User: The target is a KTSC domain-containing protein from Enterococcus, and the binder is an antibody Fv.

Target sequence: MDMIPVSSSNMVAAGYDSSSQELTVQFQNGAYTHLGVPQYVYDGLMSSPSKGSYYHQNIKRYPYRHGY

Starting design: VH: QVQLQQSGPRLVRPSQTLSLTCAISGDSVTTSFVAWSWIRQSPSRGLEWLGRTGYLNRWYNDYAVSVKSRITVNPDTSRNQFTLQLNSVTPEDTALYYCARSIWLSNTVFLDYWGQGTLVTVSS VL: QSALTQPASVSGSPGQSITISCTGTSSDIGDFNFVTWYQQHPDKAPKVLLYYVNKRASGVSSRFSGSKSGNTASLTISGLQAEDQADYHCSSDNLRRGYVFGGGTKLTVL

Backbone model:
Amino acid sequence: MDMIPVSSSNMVAAGYDSSSQELTVQFQNGAYTHLGVPQYVYDGLMSSPSKGSYYHQNIKRYPYRHGY
Amino acid sequence: QVQLQQSGPRLVRPSQTLSLTCAISGDSVTTSFVAWSWIRQSPSRGLEWLGRTGYLNRWYNDYAVSVKSRITVNPDTSRNQFTLQLNSVTPEDTALYYCARSIWLSNTVFLDYWGQGTLVTVSS
Amino acid sequence: QSALTQPASVSGSPGQSITISCTGTSSDIGDFNFVTWYQQHPDKAPKVLLYYVNKRASGVSSRFSGSKSGNTASLTISGLQAEDQADYHCSSDNLRRGYVFGGGTKLTVL
């Protein structure tokens, strides 16, 4: 999974694995890997002008594990 | 309707592996958007989530940092159950162990069905 | 310091309201709504009451309500009844520490 740096107050980087549908969001002190995430949700995150707002509205609802 | 039935030894010697089994009825260990967790409870530390296994497009595990180097949680699809293995136990691992189902709802996860509990003592 | 702090005990009389606090950091509670409350009677497994701060689990009485302010979440039980006497645990997801529980609060109904 390639982690792409992002410009955000809380989010440091994000990455997506289309084969597993896993979206990893890296924060300063840890990461979540969200599960069952469609490709278009990741694409929306990376094109969003506010990554934090997008995450709250569109990604937080997906199940997750801690870390990668 | 979901029921979780625990089994396993109640006395384990230090340095050995603690192994417990949780049998599932009314659900499947492979059900998407749920996971299968182990939790323990002791007077000194209270409730402590240890880890979980789940299936969503592939099997995944999620382990608490405090036990990450010693824990394995494995599904068994043929018997519709999951297991806890905790290696290299010490007396600090003495606790009442629960299995539980983790369910995601409203952007959070919680433990909605619990097993009956198994008191495991680690002593010489 | 432990992740979540609860009072060790609280007490109330039948019909009264009581509140149990659960305090953490901004990473525990303040910045997120991953707060869950469990009720545990003696010799029983915990049972979920509230999740996502204030949403009631199926079958849970409206006498149980939840809120959060800053880094403190609160469970309020109104119209106290004898069967409410139990241990109450909060939990949250801390990005740095993972899943954590409070130390638990013993509620005595006098």
């Amino acid at each position: 999974m390639d982690m792409i740096p992002v410009s955000s107050s809380n989010m440091v980087a994000a990455g997506y694995d289309s084969s597993s549908q896993e979206l990893t969001v890296q924060f300063q002190n840890g990461a979540y890997t969200h599960l069952g995430v469609p490709q278009y949700v990741y694409d929306g995150l990376m094109s969003s002008p506010s990554k934090g707002s997008y995450y709250h509205q569109n990604i937080k609802r997906y199940p997750y594990r801690h870390g990668y | 309707q979901v029921q979780l039935q625990q089994s396993g030894p109640r006395l384990v010697r230090p340095s050995q592996t603690l192994s417990l089994t949780c049998a599932i009825s009314g659900d499947s260990v492979t059900t998407s958007f749920v996971a299968w967790s182990w939790i323990r409870q002791s007077p000194s530390r209270g409730l402590e989530w240890l880890g979980r296994t789940g299936y969503l497009n592939r099997w995944y595990n999620d382990y608490a940092v405090s036990v990450k180097s010693r824990i394995t949680v494995n599904p068994d699809t043929s018997r519709n159950q999951f297991t806890l293995q905790l290696n290299s136990v010490t007396p600090e691992d003495t606790a009442l162990y629960y299995c539980a189902r983790s369910i995601w709802l409203s952007n959070t996860v919680f433990l909605d069905y619990w097993g009956q509990g198994t008191l495991v003592t680690v002593s010489s | 310091q432990s992740a979540l702090t609860q009072p060790a005990s609280v007490s109330g009389s039948p019909g009264q309201s009581i509140t149990i606090s659960c305090t953490g950091t901004s990473s525990d509670i303040g910045d997120f709504n991953f707060v869950t409350w469990y009720q545990q009677h003696p010799d029983k497994a915990p049972k979920v009451l509230l999740y996502y701060v204030n949403k009631r689990a199926s079958g849970v009485s409206s006498r149980f309500s939840g809120s959060k302010s800053g880094n403190t979440a609160s469970l309020t039980i109104s119209g106290l009844q004898a069967e409410d006497q139990a241990d109450y645990h909060c939990s949250s997801d801390n990005l740095r520490r993972g899943y954590v529980f409070g130390g638990g609060t013993k509620l005595t109904v006098l």

How does this design sit on the target?

Expert: All structures and outcomes here come from computation, with nothing measured experimentally. Numbering is sequential along each chain. Binder residues carry VH or VL, and the rest are the target's.

VH F33 and VH W104 rest on P63, while VH L56 and VH Y60 cover L35. VH R52 hydrogen-bonds to the Y64 backbone, and framework residue VH D62 to H66. VL D93 hydrogen-bonds to the strand residues Y32, Y64 and H66, and VL L95 lies against F27, N29, G30 and Y32. Both VH N107 and VL F34 touch the loop residue K60.

User: Does the first trial's change, VL F34L, hurt binding?

Expert: Yes, it is predicted to hurt. The CDR-L1 phenylalanine lies against target Y32 and K60, and with leucine the complex cannot be placed reliably. Leucine probably gives up the ring's broad contact without offering anything in return.

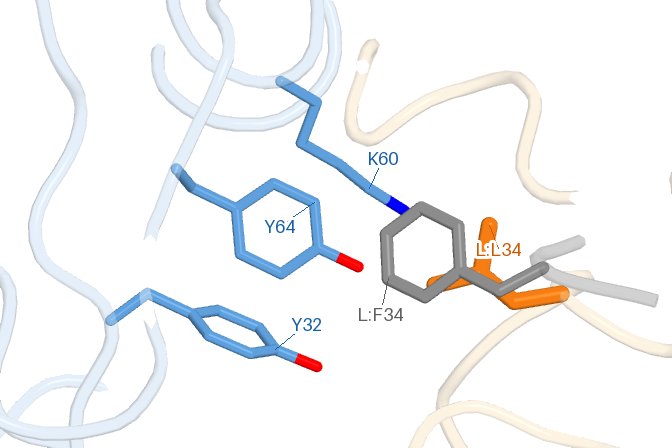
VL F34L beside target Y32, K60 and Y64, with the old side chain gray, the new one orange and target residues blue. Dashes in these pictures mark polar contacts in a single prediction; the discussion ignores those that don't recur across predictions.

User: Is complex formation favoured or disfavoured by VL G98A?

Expert: Strongly disfavoured, in the prediction. This CDR-L3 glycine only grazes target H66, and the alanine variant has no dependable pose. There may be no room for a methyl group, or the loop may need glycine's backbone freedom.

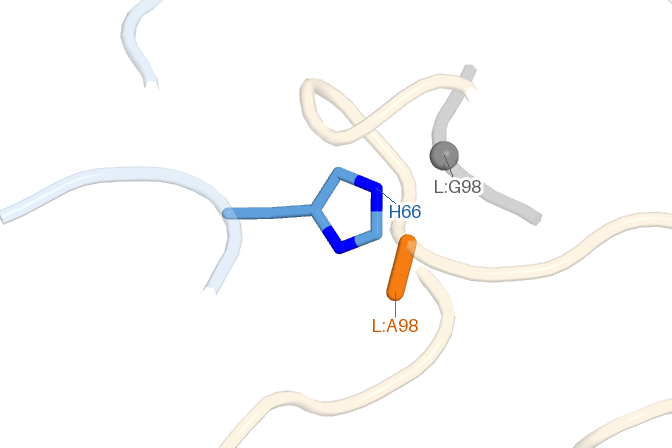
VL G98A, overlaid on the earlier pose, beside target H66.

User: Tighter or looser binding after VH W104F with VL G98L?

Expert: Much looser, as modelled. The CDR-H3 tryptophan covers target P63 and the glycine sits by H66, but where their replacements lie is uncertain. Since alanine already does badly at VL 98, leucine could explain the loss, leaving the phenylalanine's effect unknown.

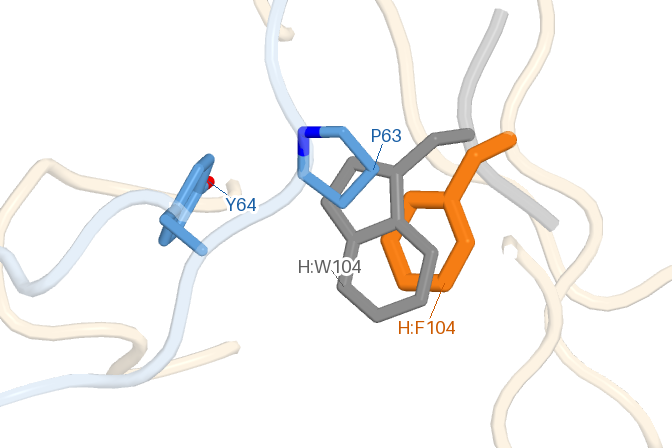
VH W104F, overlaid on the earlier pose, with target P63 and Y64.

User: Does binding survive VH Y60V intact?

Expert: No, predicted binding weakens. Valine at this CDR-H2 position still touches target L35 and adds R65, while VH N107 loses contact with K60. A short, branched side chain may support the interface less well than the broad ring.

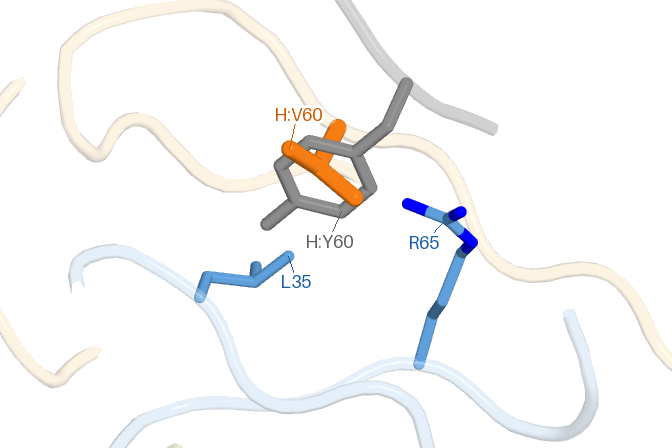
VH Y60V with target L35 and R65.

User: Give a verdict on VH N107V with VL D93Y: tighter, looser or the same?

Expert: Far looser, by prediction. The asparagine touches target K60, and the CDR-L3 aspartate bonds to Y32, Y64 and H66. No trustworthy pose emerges afterwards. A bulky tyrosine plausibly disrupts that polar network, though this trial cannot separate the changes.

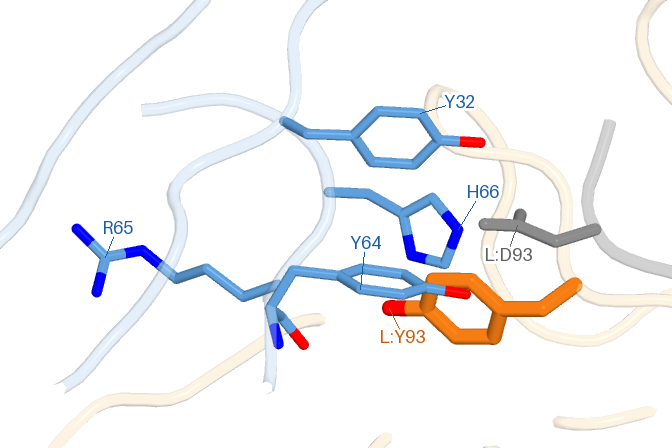
VL D93Y, overlaid on the earlier pose, with target Y32, Y64, R65 and H66.

User: Classify VH W104I with VH N107E: enhancing, neutral or detrimental?

Expert: Detrimental to computed affinity. The original CDR-H3 residues meet target P63 and K60, and the new contacts are uncertain. Glutamate might be expected to suit a lysine, but any such attraction fails to carry the pair.

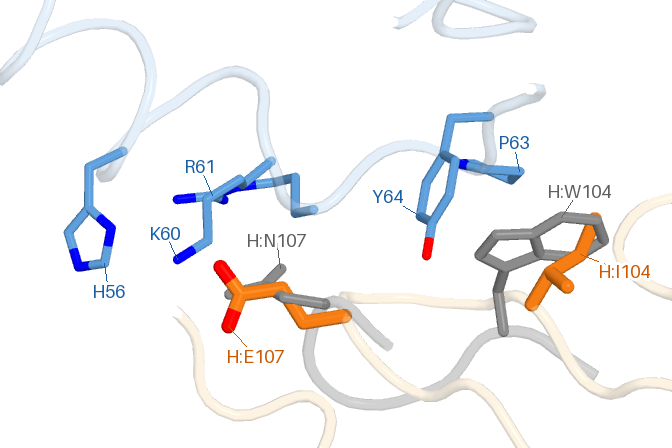
VH W104I and VH N107E with target H56, K60, R61, P63 and Y64.

User: Does VH W104M with VL D93L hurt binding?

Expert: Yes, the predicted damage is large, and no clear pose remains. Methionine lacks the flat ring that covers target P63. Leucine is shaped much like aspartate but cannot make its hydrogen bonds to Y32, Y64 and H66. Either loss could contribute.

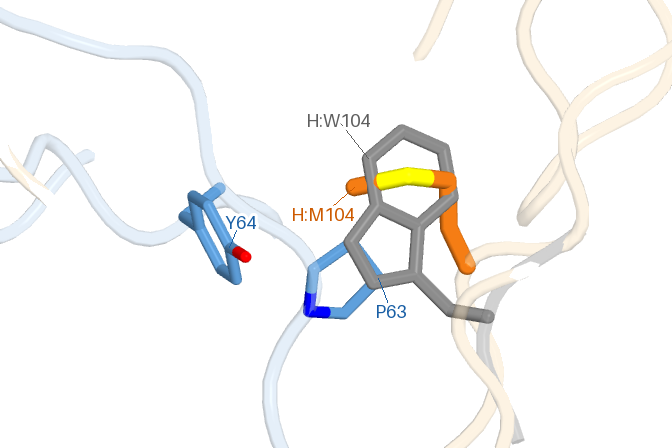
VH W104M, overlaid on the earlier pose, with target P63 and Y64.

User: Do VH N107R and VL Y99T together favour or disfavour the complex?

Expert: They are computed to disfavour it heavily, leaving its geometry unresolved. Arginine would bring positive charge to where asparagine meets target K60, and threonine is probably too short to keep the CDR-L3 tyrosine's hydrogen bond to Y64. Neither change is isolated here.

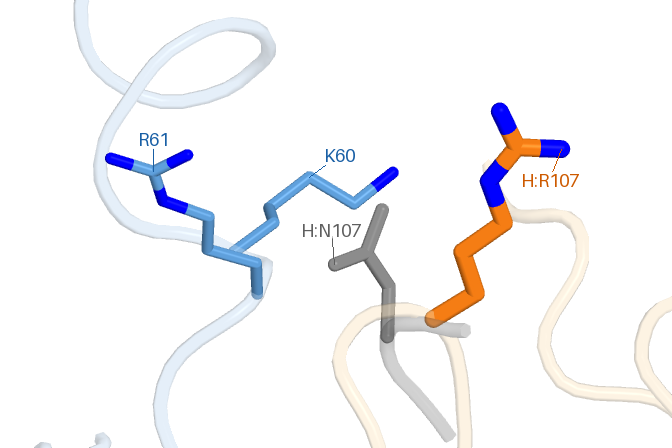
VH N107R, overlaid on the earlier pose, with target K60 and R61.

User: Tighter or looser after VH R58K?

Expert: Looser, the prediction says. This CDR-H2 arginine forms a salt bridge with target E22 while lying near the like-charged R65. Lysine keeps the charge, and without a reliable pose the contacts do not explain the decline.

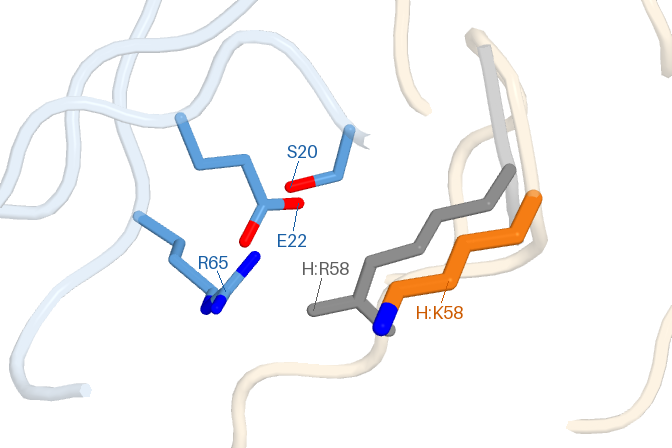
VH R58K, overlaid on the earlier pose, with target S20, E22 and R65.

User: Does binding survive VH N107G with VL D31M intact?

Expert: Yes, and it is predicted to improve, so both changes enter the current lead. Glycine replaces asparagine's packing against target K60 with a backbone hydrogen bond, perhaps by letting the loop approach more closely. VL 31, in CDR-L1, has no persistent target contact before or after.

Nearby, VL F32 gains contact with G52 and a backbone hydrogen bond to K60, and VL F34 shifts from K60 to H56. VL D93 stops packing against H66 but keeps its hydrogen bond. The credit belongs to the pair.

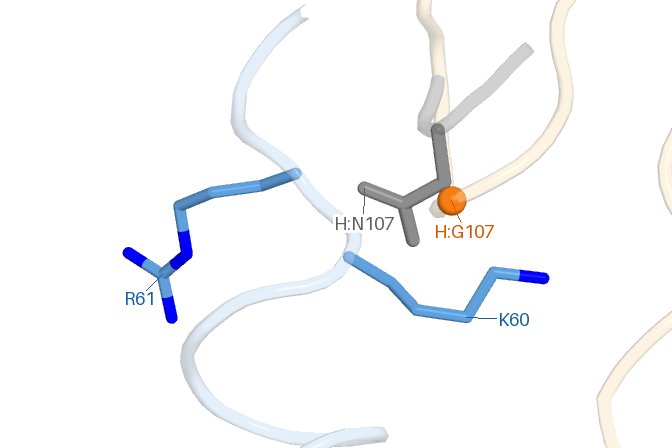
VH N107G with target K60 and R61.

User: What is the verdict on VL D93Y alone: tighter, looser or the same?

Expert: Far looser than the current lead, as modelled, with no settled pose. This isolates the aspartate's importance. Its compact carboxylate accepts hydrogen bonds from target Y32, Y64 and H66, an arrangement that tyrosine probably cannot reproduce.

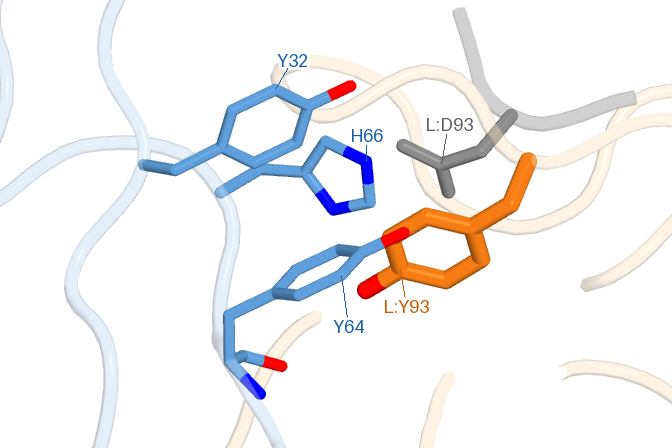
VL D93Y, overlaid on the earlier pose, with target Y32, Y64 and H66.

User: Is VH L56M enhancing, neutral or detrimental?

Expert: Enhancing for predicted affinity, and it joins the current lead. Leucine at this CDR-H2 position touches target L35 and P63. Methionine keeps both and also reaches G36, suggesting that a longer, flexible chain fits this patch better. Meanwhile VH R58 moves against S20, leaving both its salt bridge with E22 and its like-charged neighbour R65.

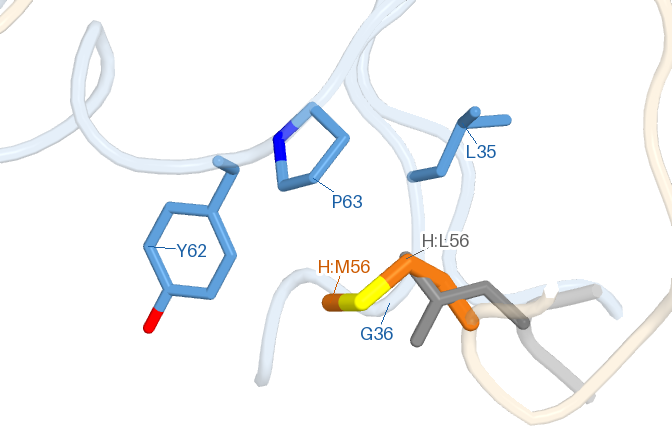
VH L56M with target L35, G36, Y62 and P63.

User: Does VL G98A hurt binding in the current lead?

Expert: Yes, the computed loss is again large. Alanine presses against target H66, which glycine only brushes. Elsewhere, VH M56 loses P63, VL S27 loses a hydrogen bond to N29, and VH R58 returns to E22 and R65. The added methyl seems to shift the wider interface.

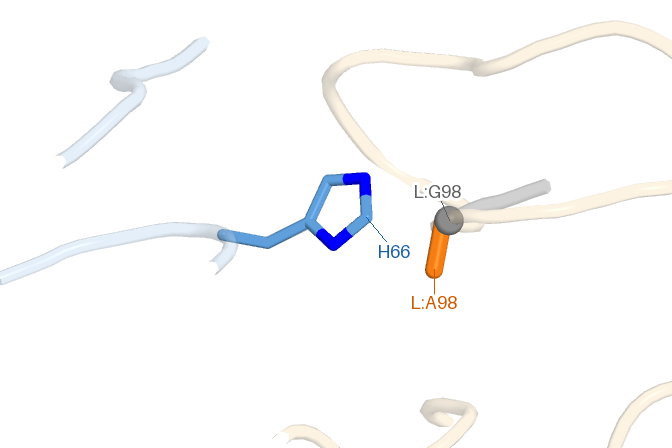
VL G98A beside target H66.

User: Is the complex favoured or disfavoured by VH R52P with VH N61T?

Expert: Disfavoured, according to the prediction. In CDR-H2, proline loses arginine's hydrogen bond to the target Y64 backbone and makes no lasting contact, while VH 61 only skims R65 either way. VL N94 also loses a backbone hydrogen bond to H66, although VL Y99 gains contact there. Proline is the likelier cause, but it is not tested alone.

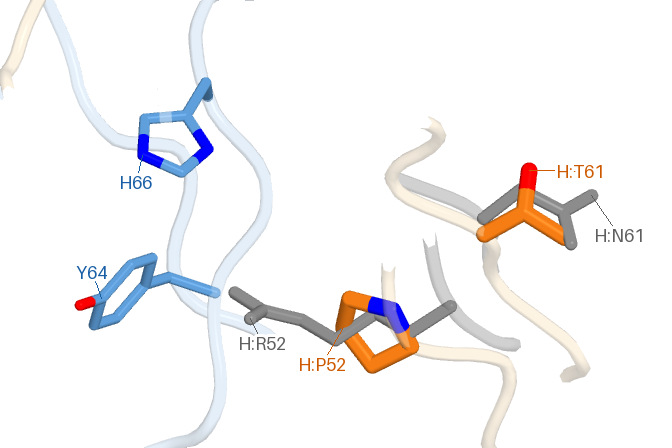
VH R52P and VH N61T with target Y64 and H66.

User: Tighter or looser after VH G107A?

Expert: Much looser binding is predicted. Alanine touches target K60 but lacks glycine's backbone hydrogen bond to it, and VL Y52 loses its packing and hydrogen bond with H56. Even a small side chain appears to disturb the backbone's approach, which supports a role for glycine in the earlier paired gain.

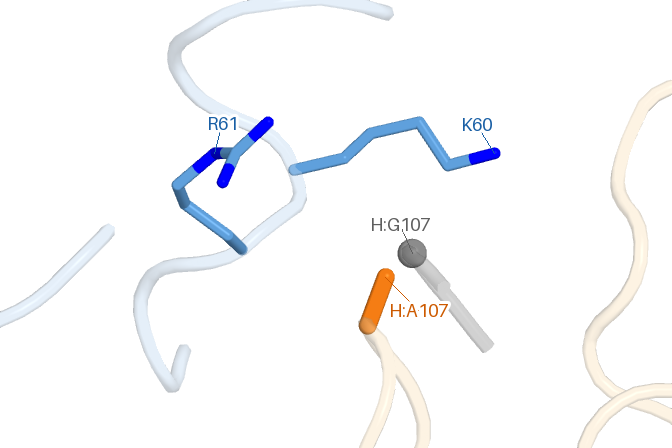
VH G107A with target K60 and R61.

User: Does binding survive VL F34D intact?

Expert: Yes, modelled binding improves, and the change is carried into the current lead. The ring's contact with target H56 gives way to a salt bridge with K60. VL M31 now touches N10 and VL F32 lies against K60, although VL Y52 loses its hold on H56. Aspartate apparently repays the lost ring with a complementary charge, which leucine, tried on the starting design, cannot offer.

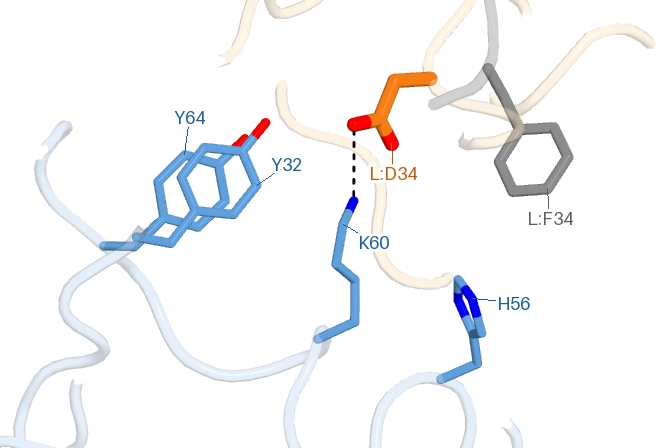
VL F34D with target Y32, H56, K60 and Y64.

User: Give a verdict on VH M56W with VL F32Q: tighter, looser or the same?

Expert: Far looser, by computation. VL F32 nestles among target F27, Y32, K60 and the helix residues Y55 and H56, whereas glutamine only hydrogen-bonds to K60. Tryptophan keeps L35 and G36 but loses P63.

VH G107 also loses its bond to K60 and VH F33 its contact with Y62. A new bond from VH N57 to the S20 backbone and the return of VH R58 to E22 do not compensate. Lost aromatic packing is a plausible cause, though both changes may contribute.

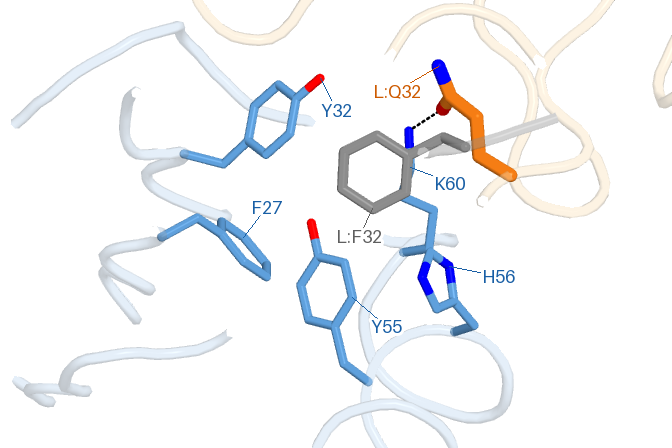
VL F32Q with target F27, Y32, Y55, H56 and K60.

User: Which design ranks best overall?

Expert: The one carrying VH L56M, VH N107G, VL D31M and VL F34D. It is predicted to bind far better than the start, with a confidently modelled interface.

Final design: VH: QVQLQQSGPRLVRPSQTLSLTCAISGDSVTTSFVAWSWIRQSPSRGLEWLGRTGYMNRWYNDYAVSVKSRITVNPDTSRNQFTLQLNSVTPEDTALYYCARSIWLSGTVFLDYWGQGTLVTVSS VL: QSALTQPASVSGSPGQSITISCTGTSSDIGMFNDVTWYQQHPDKAPKVLLYYVNKRASGVSSRFSGSKSGNTASLTISGLQAEDQADYHCSSDNLRRGYVFGGGTKLTVL

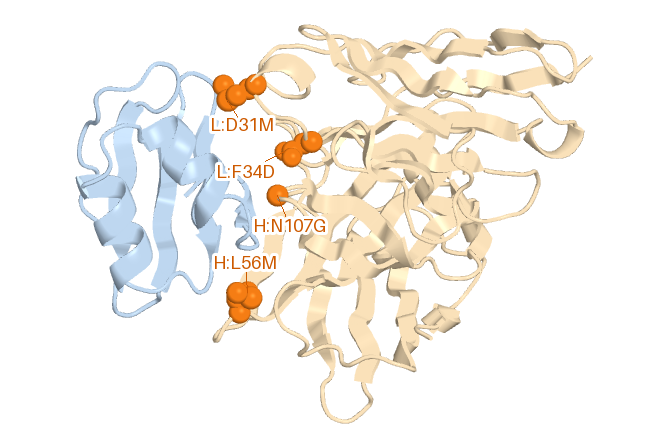
The whole final complex, with the target pale blue, the binder pale orange and side chains that differ from the start as orange spheres.

User: What does this target want from a binder?

Expert: The predictions favour a compact hydrogen-bond acceptor, VL D93, facing target Y32, Y64 and H66, with VH R52 and VH D62 bonding to the same strand surface. At K60, they favour a negative charge from VL D34 and a backbone hydrogen bond from VH G107.

Around these polar contacts, they favour flexible, hydrophobic VH M56 across L35, G36 and P63, and the ring of VH Y60 on L35. The best design also keeps aromatic VL F32 among the target's rings and VH W104 on P63 and Y64, though these, like VH R52, are only changed in pairs, and VH D62 is never varied.

The predictions argue against adding side chains at VL 98 or VH 107, where even alanine is costly. They also disfavour tyrosine at VL 93, leucine at VL 34, valine at VH 60 and lysine at VH 58.